Reading the interface of a minibinder against an Acinetobacter restriction endonuclease

The starting design is a helical minibinder of 72 residues, set against a restriction endonuclease from Acinetobacter.

Target sequence: MSDTPTVWGVHMGVHVGTEPVEKNYIGIGWSELGDLSQIDADREAFKFALQAKQPDSSMPSIRTQVATIYRFMHVVKTGDYVVYPCKSDRLVYIGIISGDYERANSEDEDPYLNRRPVTWLTPNGVPRNNFSQVALYEIGAYITLFEIKKTAGDFLNAVGIEYQATINKDPIVELQEQELEQEEIPDDETVTKVINESAKYSTEDFIIRRLHR

Starting binder sequence: MELTPEELELALKGIRKFSKVGLDVDSSFGDMSDEEIIAKIRENGEGSPEAFMYNALQNFDSFEDYKEFVND

Modelled complex:
Amino acid sequence: MSDTPTVWGVHMGVHVGTEPVEKNYIGIGWSELGDLSQIDADREAFKFALQAKQPDSSMPSIRTQVATIYRFMHVVKTGDYVVYPCKSDRLVYIGIISGDYERANSEDEDPYLNRRPVTWLTPNGVPRNNFSQVALYEIGAYITLFEIKKTAGDFLNAVGIEYQATINKDPIVELQEQELEQEEIPDDETVTKVINESAKYSTEDFIIRRLHR
Amino acid sequence: MELTPEELELALKGIRKFSKVGLDVDSSFGDMSDEEIIAKIRENGEGSPEAFMYNALQNFDSFEDYKEFVND
């Protein structure tokens, strides 16, 4: 059982402050989609729903937003860790996802009605200077929701959990593993069987060579 | 990790685009020049174009999809 929990980074608007910590949640926007649990667990269903609410958005924009929404709903799992770098007090909050998606009451003043419950391990916050510069760079990712891979251990260590180091892999290897792990998607079966990847990966080779050094 | 000038340009386009479409909760980047973004990152002492690129690619099936999005 290979059960190293995933560590997620989440950003919420500066006006939210510590409310997520006080009320035991993390949230994302997209309130216009209504109760997200009413959308089938399928990326195409989310694209269809979002496109109806954003008719002027390009398909690349729709796809990229859906990637975040779908991950929040169906990739983030109970038992995963979450890191919330709070901008208003400049502290880092670390918790565990404690349950499934919940739609907050529509009468809440908070724009973050799409939520996952969280048990916070650091309810008083951790000062940013307790973390390495590399860790601070990673959590300053300018992205609403992302997986913390490179410095996951730094955040787990801050809550007293020993992280068994996995070798930080070359981005090419990670992409190949991600493609192999997409076995639940019918089209990925075709990709995993075809060794002729050169055309699809030529641009990825470009990025990986530069990212790797 | 060091970015080439071309990779840095793509990362800064991505930072602006994520900001413009609401994938980054800080919408101030969407209207900034490259120099303003870099200055803001240095002022904050957190984040980097390199870290952004590393994490943003998680949202795409390929680098071509990333480029399509940031150039859209």

All structures and outcomes here are computed rather than measured, and real binding may differ.

The binder's loop around Leu23 lies against target Trp30, Thr64 and Thr144, and several binder side chains gather around target Tyr142. Binder Glu46, in another loop, pairs with target Arg128. The binder's fourth helix forms hydrogen bonds with target Arg71, Glu138 and Glu147, while its fifth rests near target Pro60. Each variant is built on the current lead, the best design so far, and compared with it. Mutations are always in the binder.

Problem: Could Asp24Val/Ser27Pro weaken the interaction with the target?

Solution: Unlikely; it is predicted to strengthen it. Loop residue 24 lies against target Tyr142 before and after, while residue 27, in the second helix, has no lasting contact in either form. The binder shifts, its first helix gives up contacts with target Tyr142 and Ile143, and its Gly22 and Val25 gain backbone hydrogen bonds to target Thr144 and Tyr142, respectively. Valine may suit the aromatic ring better than a charged group, and proline may stiffen the chain, but their effects cannot be separated. Both are carried forward.

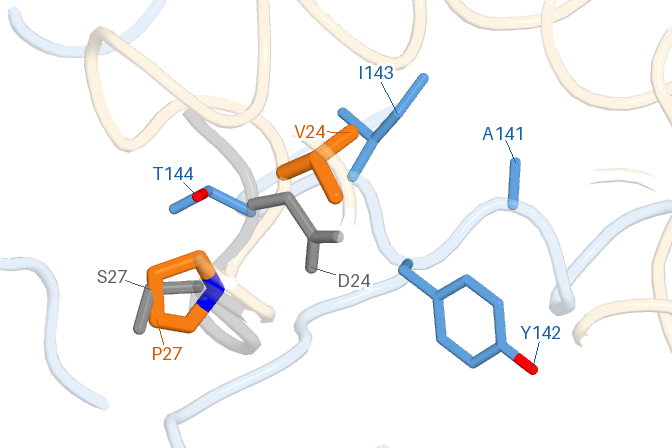
Asp24Val/Ser27Pro, with old side chains in gray, new ones in orange and target residues Ala141 to Thr144 in blue. In every panel, a dashed line is a polar contact in that particular model; some don't hold up in repeat predictions, and the text doesn't count them.

Problem: Does Gly47Gln/Glu50Gln impair binding to the target?

Solution: Yes, predicted binding is impaired. Binder Gly47, in a loop, only grazes target Leu136, Tyr137 and Gly140, whereas glutamine presses against target Gly140 and Tyr142 as the binder moves. Residue 50, in the fourth helix, has no steady partner either way. The loop may need glycine's flexibility, although either mutation could be responsible.

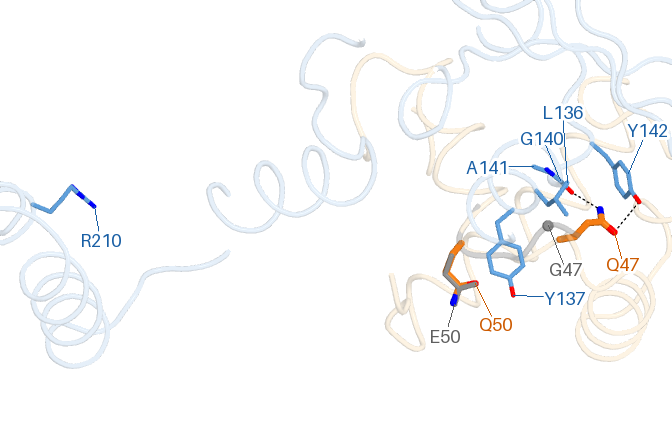
Gly47Gln/Glu50Gln with target Tyr137, Gly140 and Tyr142.

Problem: Does Leu23Gln/Ser62Val confer improved recognition of the target?

Solution: No, modelled recognition worsens. Binder Leu23 nestles among target Trp30, Thr64, Gln65 and Thr68. Glutamine keeps the backbone bonds to target Thr144 and adds a hydrogen bond to Thr68, but of that packing only Trp30 remains. Binder loop residue 62 goes from fleeting contacts to resting on target Lys200, and salt bridges form elsewhere. Lost hydrophobic packing plausibly outweighs these gains, though the mutations are not tested apart.

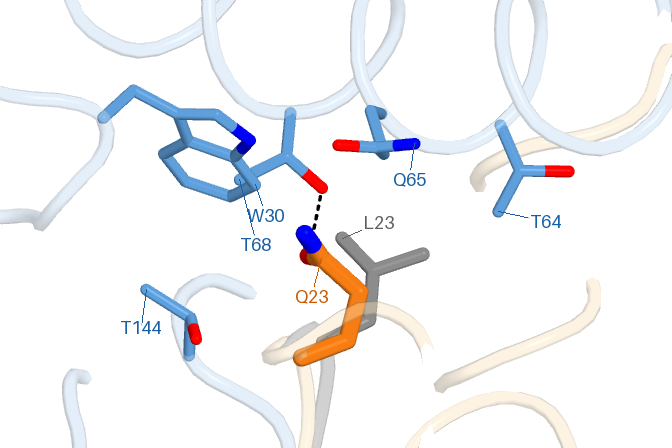
Leu23Gln with target Trp30, Thr64, Gln65, Thr68 and Thr144.

Problem: Does the Gln58Ile/Glu64Asp variant lose affinity for the target?

Solution: Yes, it is expected to. Binder Gln58, in the fourth helix, hydrogen bonds to target Arg71 and the backbone of target Glu147. An isoleucine side chain can do neither and merely brushes Arg71. In the fifth helix, Asp64 no longer brings a like charge near target Glu179, which makes the missing amide the likelier cause.

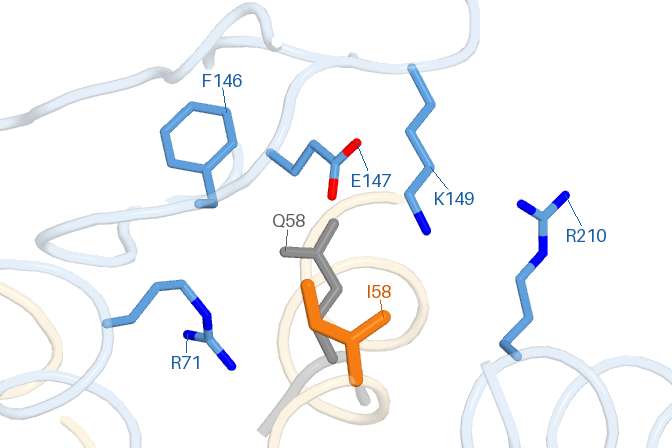
Gln58Ile with target Arg71, Phe146 and Glu147.

Problem: Would Asn55Trp/Ser62Ala make a stronger or a weaker candidate?

Solution: Much weaker, by prediction. Binder Asn55, in the fourth helix, hydrogen bonds to the backbone of target Glu138. Tryptophan lies against target Glu138 and Phe146 but bonds instead to the Glu147 backbone, and binder Gln58 loses its hold on target Arg71 and Glu147. Since Ala62 gives up only faint contacts, the bulky ring displacing its neighbor is a reasonable explanation.

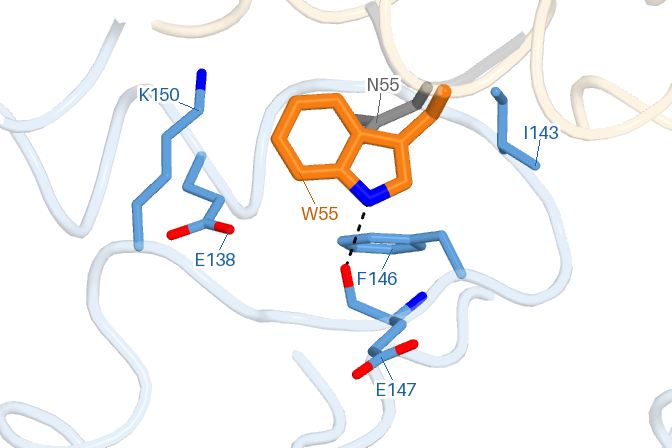
Asn55Trp, with the old binder overlaid on the new pose, beside target Glu138, Phe146 and Glu147.

Problem: Could Gln58Trp/Phe63Arg weaken the interaction?

Solution: Yes, it is predicted to weaken it greatly. Binder Trp58 leans on target Lys149, abandoning glutamine's hydrogen bonds. In the fifth helix, Phe63 rests against target Leu175 and Glu179, but its arginine replacement finds no stable partner. Both the polar and the hydrophobic losses may contribute.

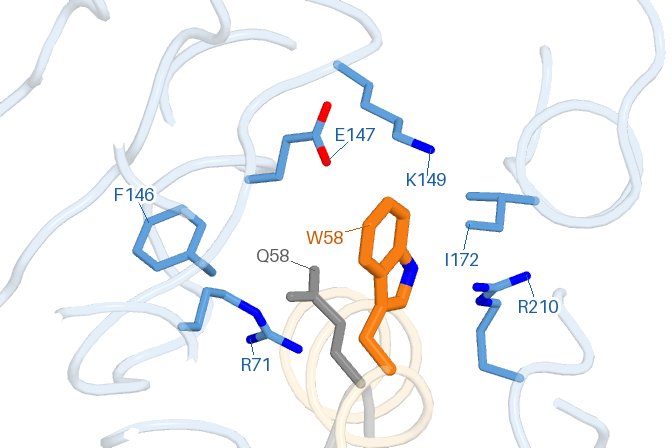
Gln58Trp with target Arg71, Glu147 and Lys149.

Problem: Does Gly47Leu/Phe52Met impair binding?

Solution: Yes, computed binding suffers. Binder Leu47 reaches target Tyr142, while residue 52, in the fourth helix, keeps target Ala141 but loses Ile143. The binder shifts, and its Leu23 parts from target Trp30 and Thr68. A side chain at 47 again accompanies a setback, though this pair cannot establish the cause.

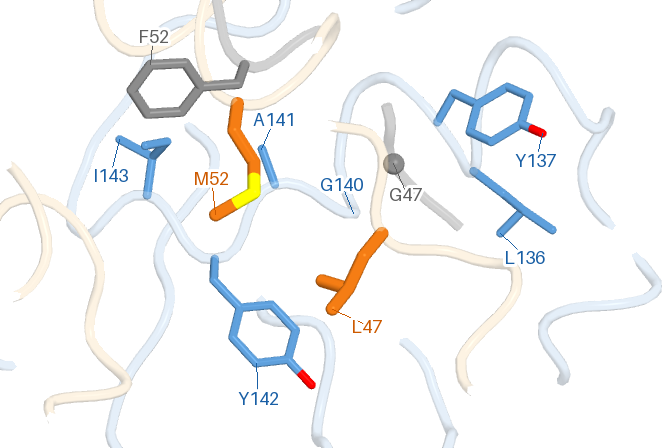
Gly47Leu/Phe52Met with target Ala141, Tyr142 and Ile143.

Problem: Does Gln58Lys/Asp72Asn improve recognition of the target?

Solution: No, predicted recognition worsens sharply. Lysine loses the hydrogen bonds of binder Gln58 and only skims target Arg71 and Glu147. Unlike an amide, its charged tip cannot accept a hydrogen bond from arginine. At the binder's end, Asn72 drops the bond that aspartate makes to target Ser58, which may add to the cost.

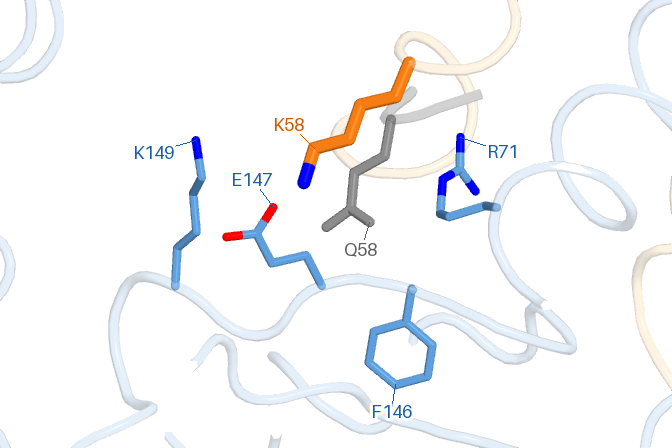
Gln58Lys with target Arg71, Glu147 and Lys149.

Problem: Does the Gln58Tyr variant lose affinity?

Solution: Yes, modelled affinity falls. Tyrosine settles against target Lys149 without the bonds to target Arg71 and Glu147. As the binder moves, its Val25 and Asn59 also lose hydrogen bonds to target Tyr142 and Thr68, respectively. This lone mutation supports the idea that glutamine's size and bonding pattern matter here.

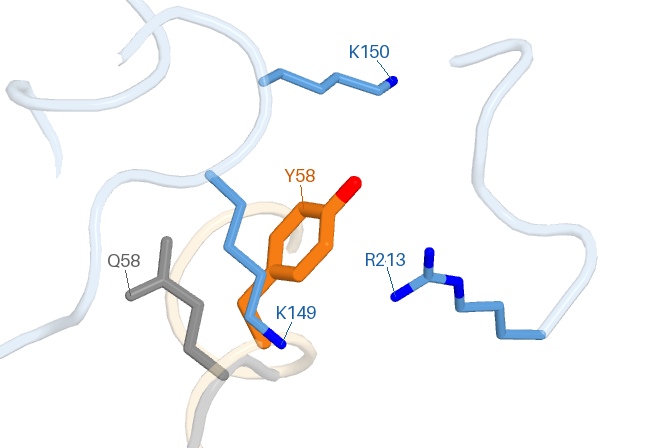
Gln58Tyr, with the old binder overlaid on the new pose, beside target Lys149 and Lys150.

Problem: Would Gly47Arg make a stronger or a weaker candidate?

Solution: Weaker, the prediction suggests. Arginine turns a glancing contact with target Tyr137 into firm packing, but binder Phe52 leaves target Ala141 and binder Asn59 loses its bond to target Thr68. Polar, hydrophobic and charged replacements have all appeared in poorer variants, suggesting that this loop needs glycine's smallness or backbone freedom.

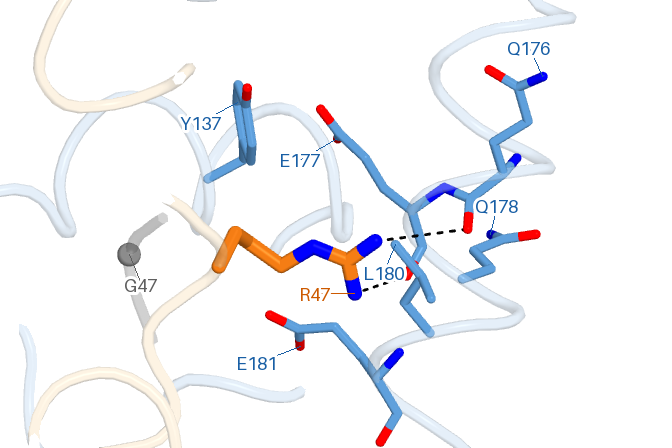
Gly47Arg, with the old binder overlaid on the new pose, beside target Tyr137, Glu177 and Glu181.

Problem: Could Phe52Met alone weaken the interaction?

Solution: Unlikely; it is expected to stay similar. Methionine keeps target Ala141 and trades Ile143 for Tyr142, so another hydrophobic side chain seems acceptable. Binder Leu23 loses target Trp30 and Thr68 here too, so that loss alone does not explain the Gly47Leu/Phe52Met result, and suspicion falls on Leu47. The current lead keeps Phe52.

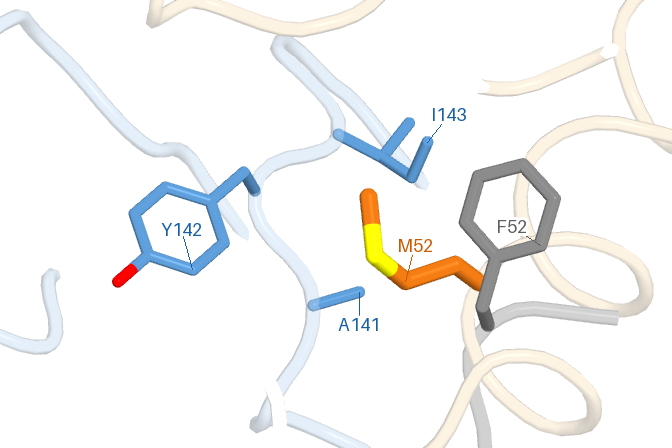
Phe52Met with target Ala141, Tyr142 and Ile143.

Problem: Does Glu64Arg impair binding?

Solution: No; predicted binding is left about the same. Arginine removes a like-charge encounter with target Glu179 and brings a backbone hydrogen bond to it. That sounds helpful, but this contact apparently contributes little, and the mutation is not kept.

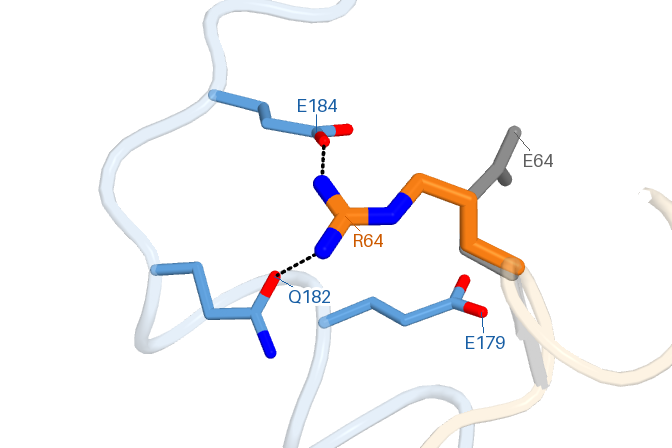
Glu64Arg with target Glu179, Gln182 and Glu184.

Problem: Does Gly45Glu confer improved recognition?

Solution: Yes, computed recognition improves. The binder shifts, yet this loop residue makes the same backbone hydrogen bond to target Gln133 before and after, so the contacts do not explain the gain. Glu45 joins the current lead.

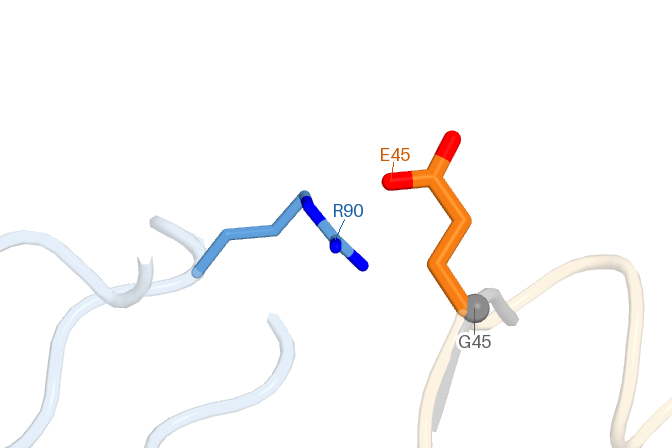
Gly45Glu with target Arg90.

Problem: Does the Glu46Arg variant lose affinity?

Solution: Yes, a loss is predicted. Binder Glu46 forms a salt bridge with target Arg128 and touches target Leu136. Arginine gives up both and sets a positive charge beside Arg128, probably turning attraction into repulsion.

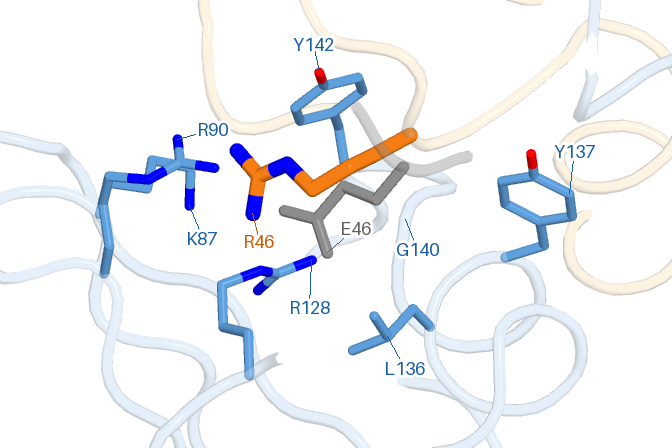
Glu46Arg with target Lys87, Arg90, Arg128 and Leu136.

Problem: With Glu45 in place, would Gln58Tyr make a stronger or a weaker candidate?

Solution: Far weaker, as modelled. Tyrosine contacts target Lys149 and Glu204, but again forfeits the hydrogen bonds to target Arg71 and Glu147. Added packing, here and elsewhere in the shifted binder, seems a poor substitute for those directional bonds.

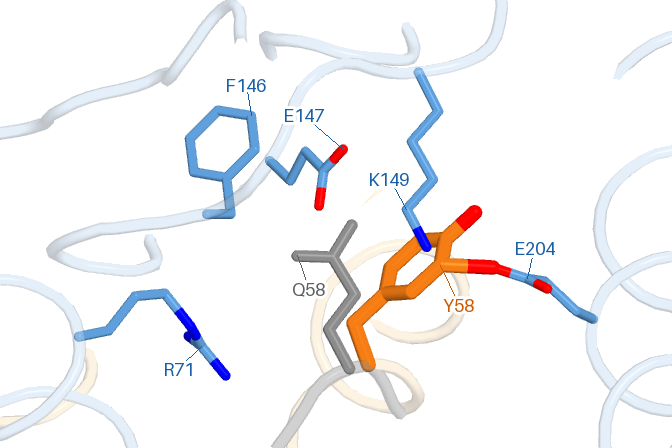
Gln58Tyr with target Arg71, Glu147, Lys149 and Glu204.

Problem: Could Phe69Asp weaken the interaction?

Solution: Unlikely; the prediction is that it strengthens it. Binder Phe69, in the fifth helix, covers target Pro60, Ser61 and Thr64. Aspartate stays against Pro60 and hydrogen bonds to Thr64, so a small acceptor may suit this hydroxyl-bearing surface better than a ring. The binder also resettles: its Asp26 and Ile41 meet target Tyr142 as its Val24 and Asn44 loosen from it. Asp69 is carried forward.

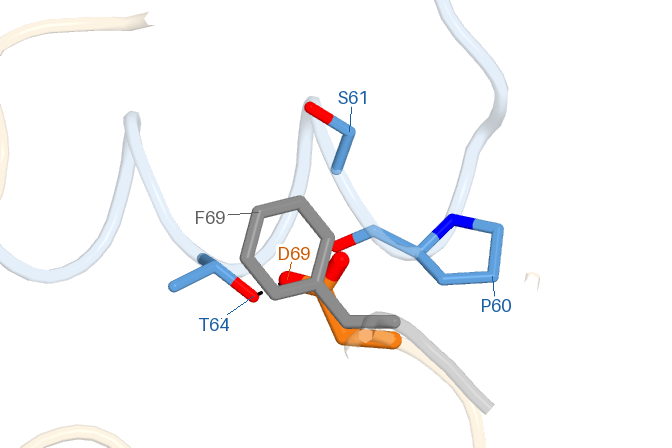
Phe69Asp with target Pro60, Ser61 and Thr64.

Problem: Does Val24Ile impair binding?

Solution: Yes, binding is expected to weaken. Binder Val24 now hardly reaches target Tyr142, whereas isoleucine lies against both Tyr142 and Ile143. Binder Glu46 gains a salt bridge to target Lys87, but binder Leu23 loses target Thr68 and binder Ile41 loses target Tyr142. The extra bulk may disturb the surrounding fit, and valine stays.

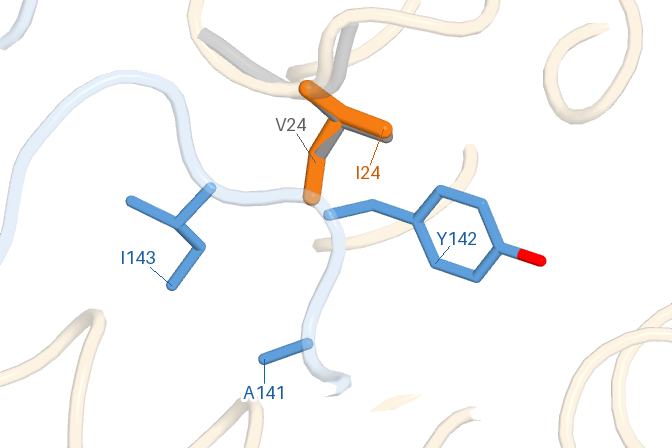
Val24Ile with target Ala141, Tyr142 and Ile143.

The best design overall carries Asp24Val/Ser27Pro/Gly45Glu/Phe69Asp. It is predicted to be far better than the start, with a confidently modelled interface.

Final binder sequence: MELTPEELELALKGIRKFSKVGLVVDPSFGDMSDEEIIAKIRENEEGSPEAFMYNALQNFDSFEDYKEDVND

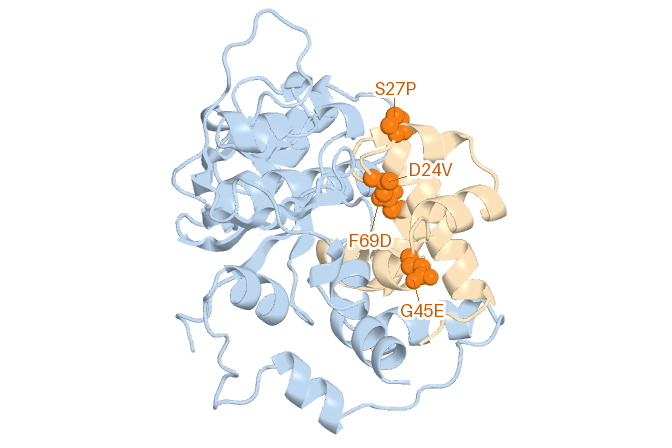
The final complex, with the target in pale blue, the binder in pale orange and side chains that differ from the start as orange spheres.

The predictions favor a binder loop whose backbone pairs with target Tyr142 and Thr144, with hydrophobic Leu23 against target Trp30. They prefer Val24 and Pro27, tested together, to the starting pair. In the fourth helix they favor amides: Asn55 for the backbone of target Glu138 and Gln58 for that of target Glu147, alongside the unvaried Asn59 at target Arg71. They also favor acidic side chains, with Glu46 facing target Arg128, Asp69 bonding to target Thr64, and Glu45 helping for reasons that remain unclear. Binder position 52 accepts phenylalanine or methionine, and position 64 tolerates either charge.

The predictions argue against replacing binder Gln58, reversing the charge at 46, or enlarging Gly47 or Val24. Less certainly, because the mutations come in pairs, they disfavor a polar residue at 23 and a bulky ring at 55. On this target, they seldom reward new packing that costs an existing hydrogen bond.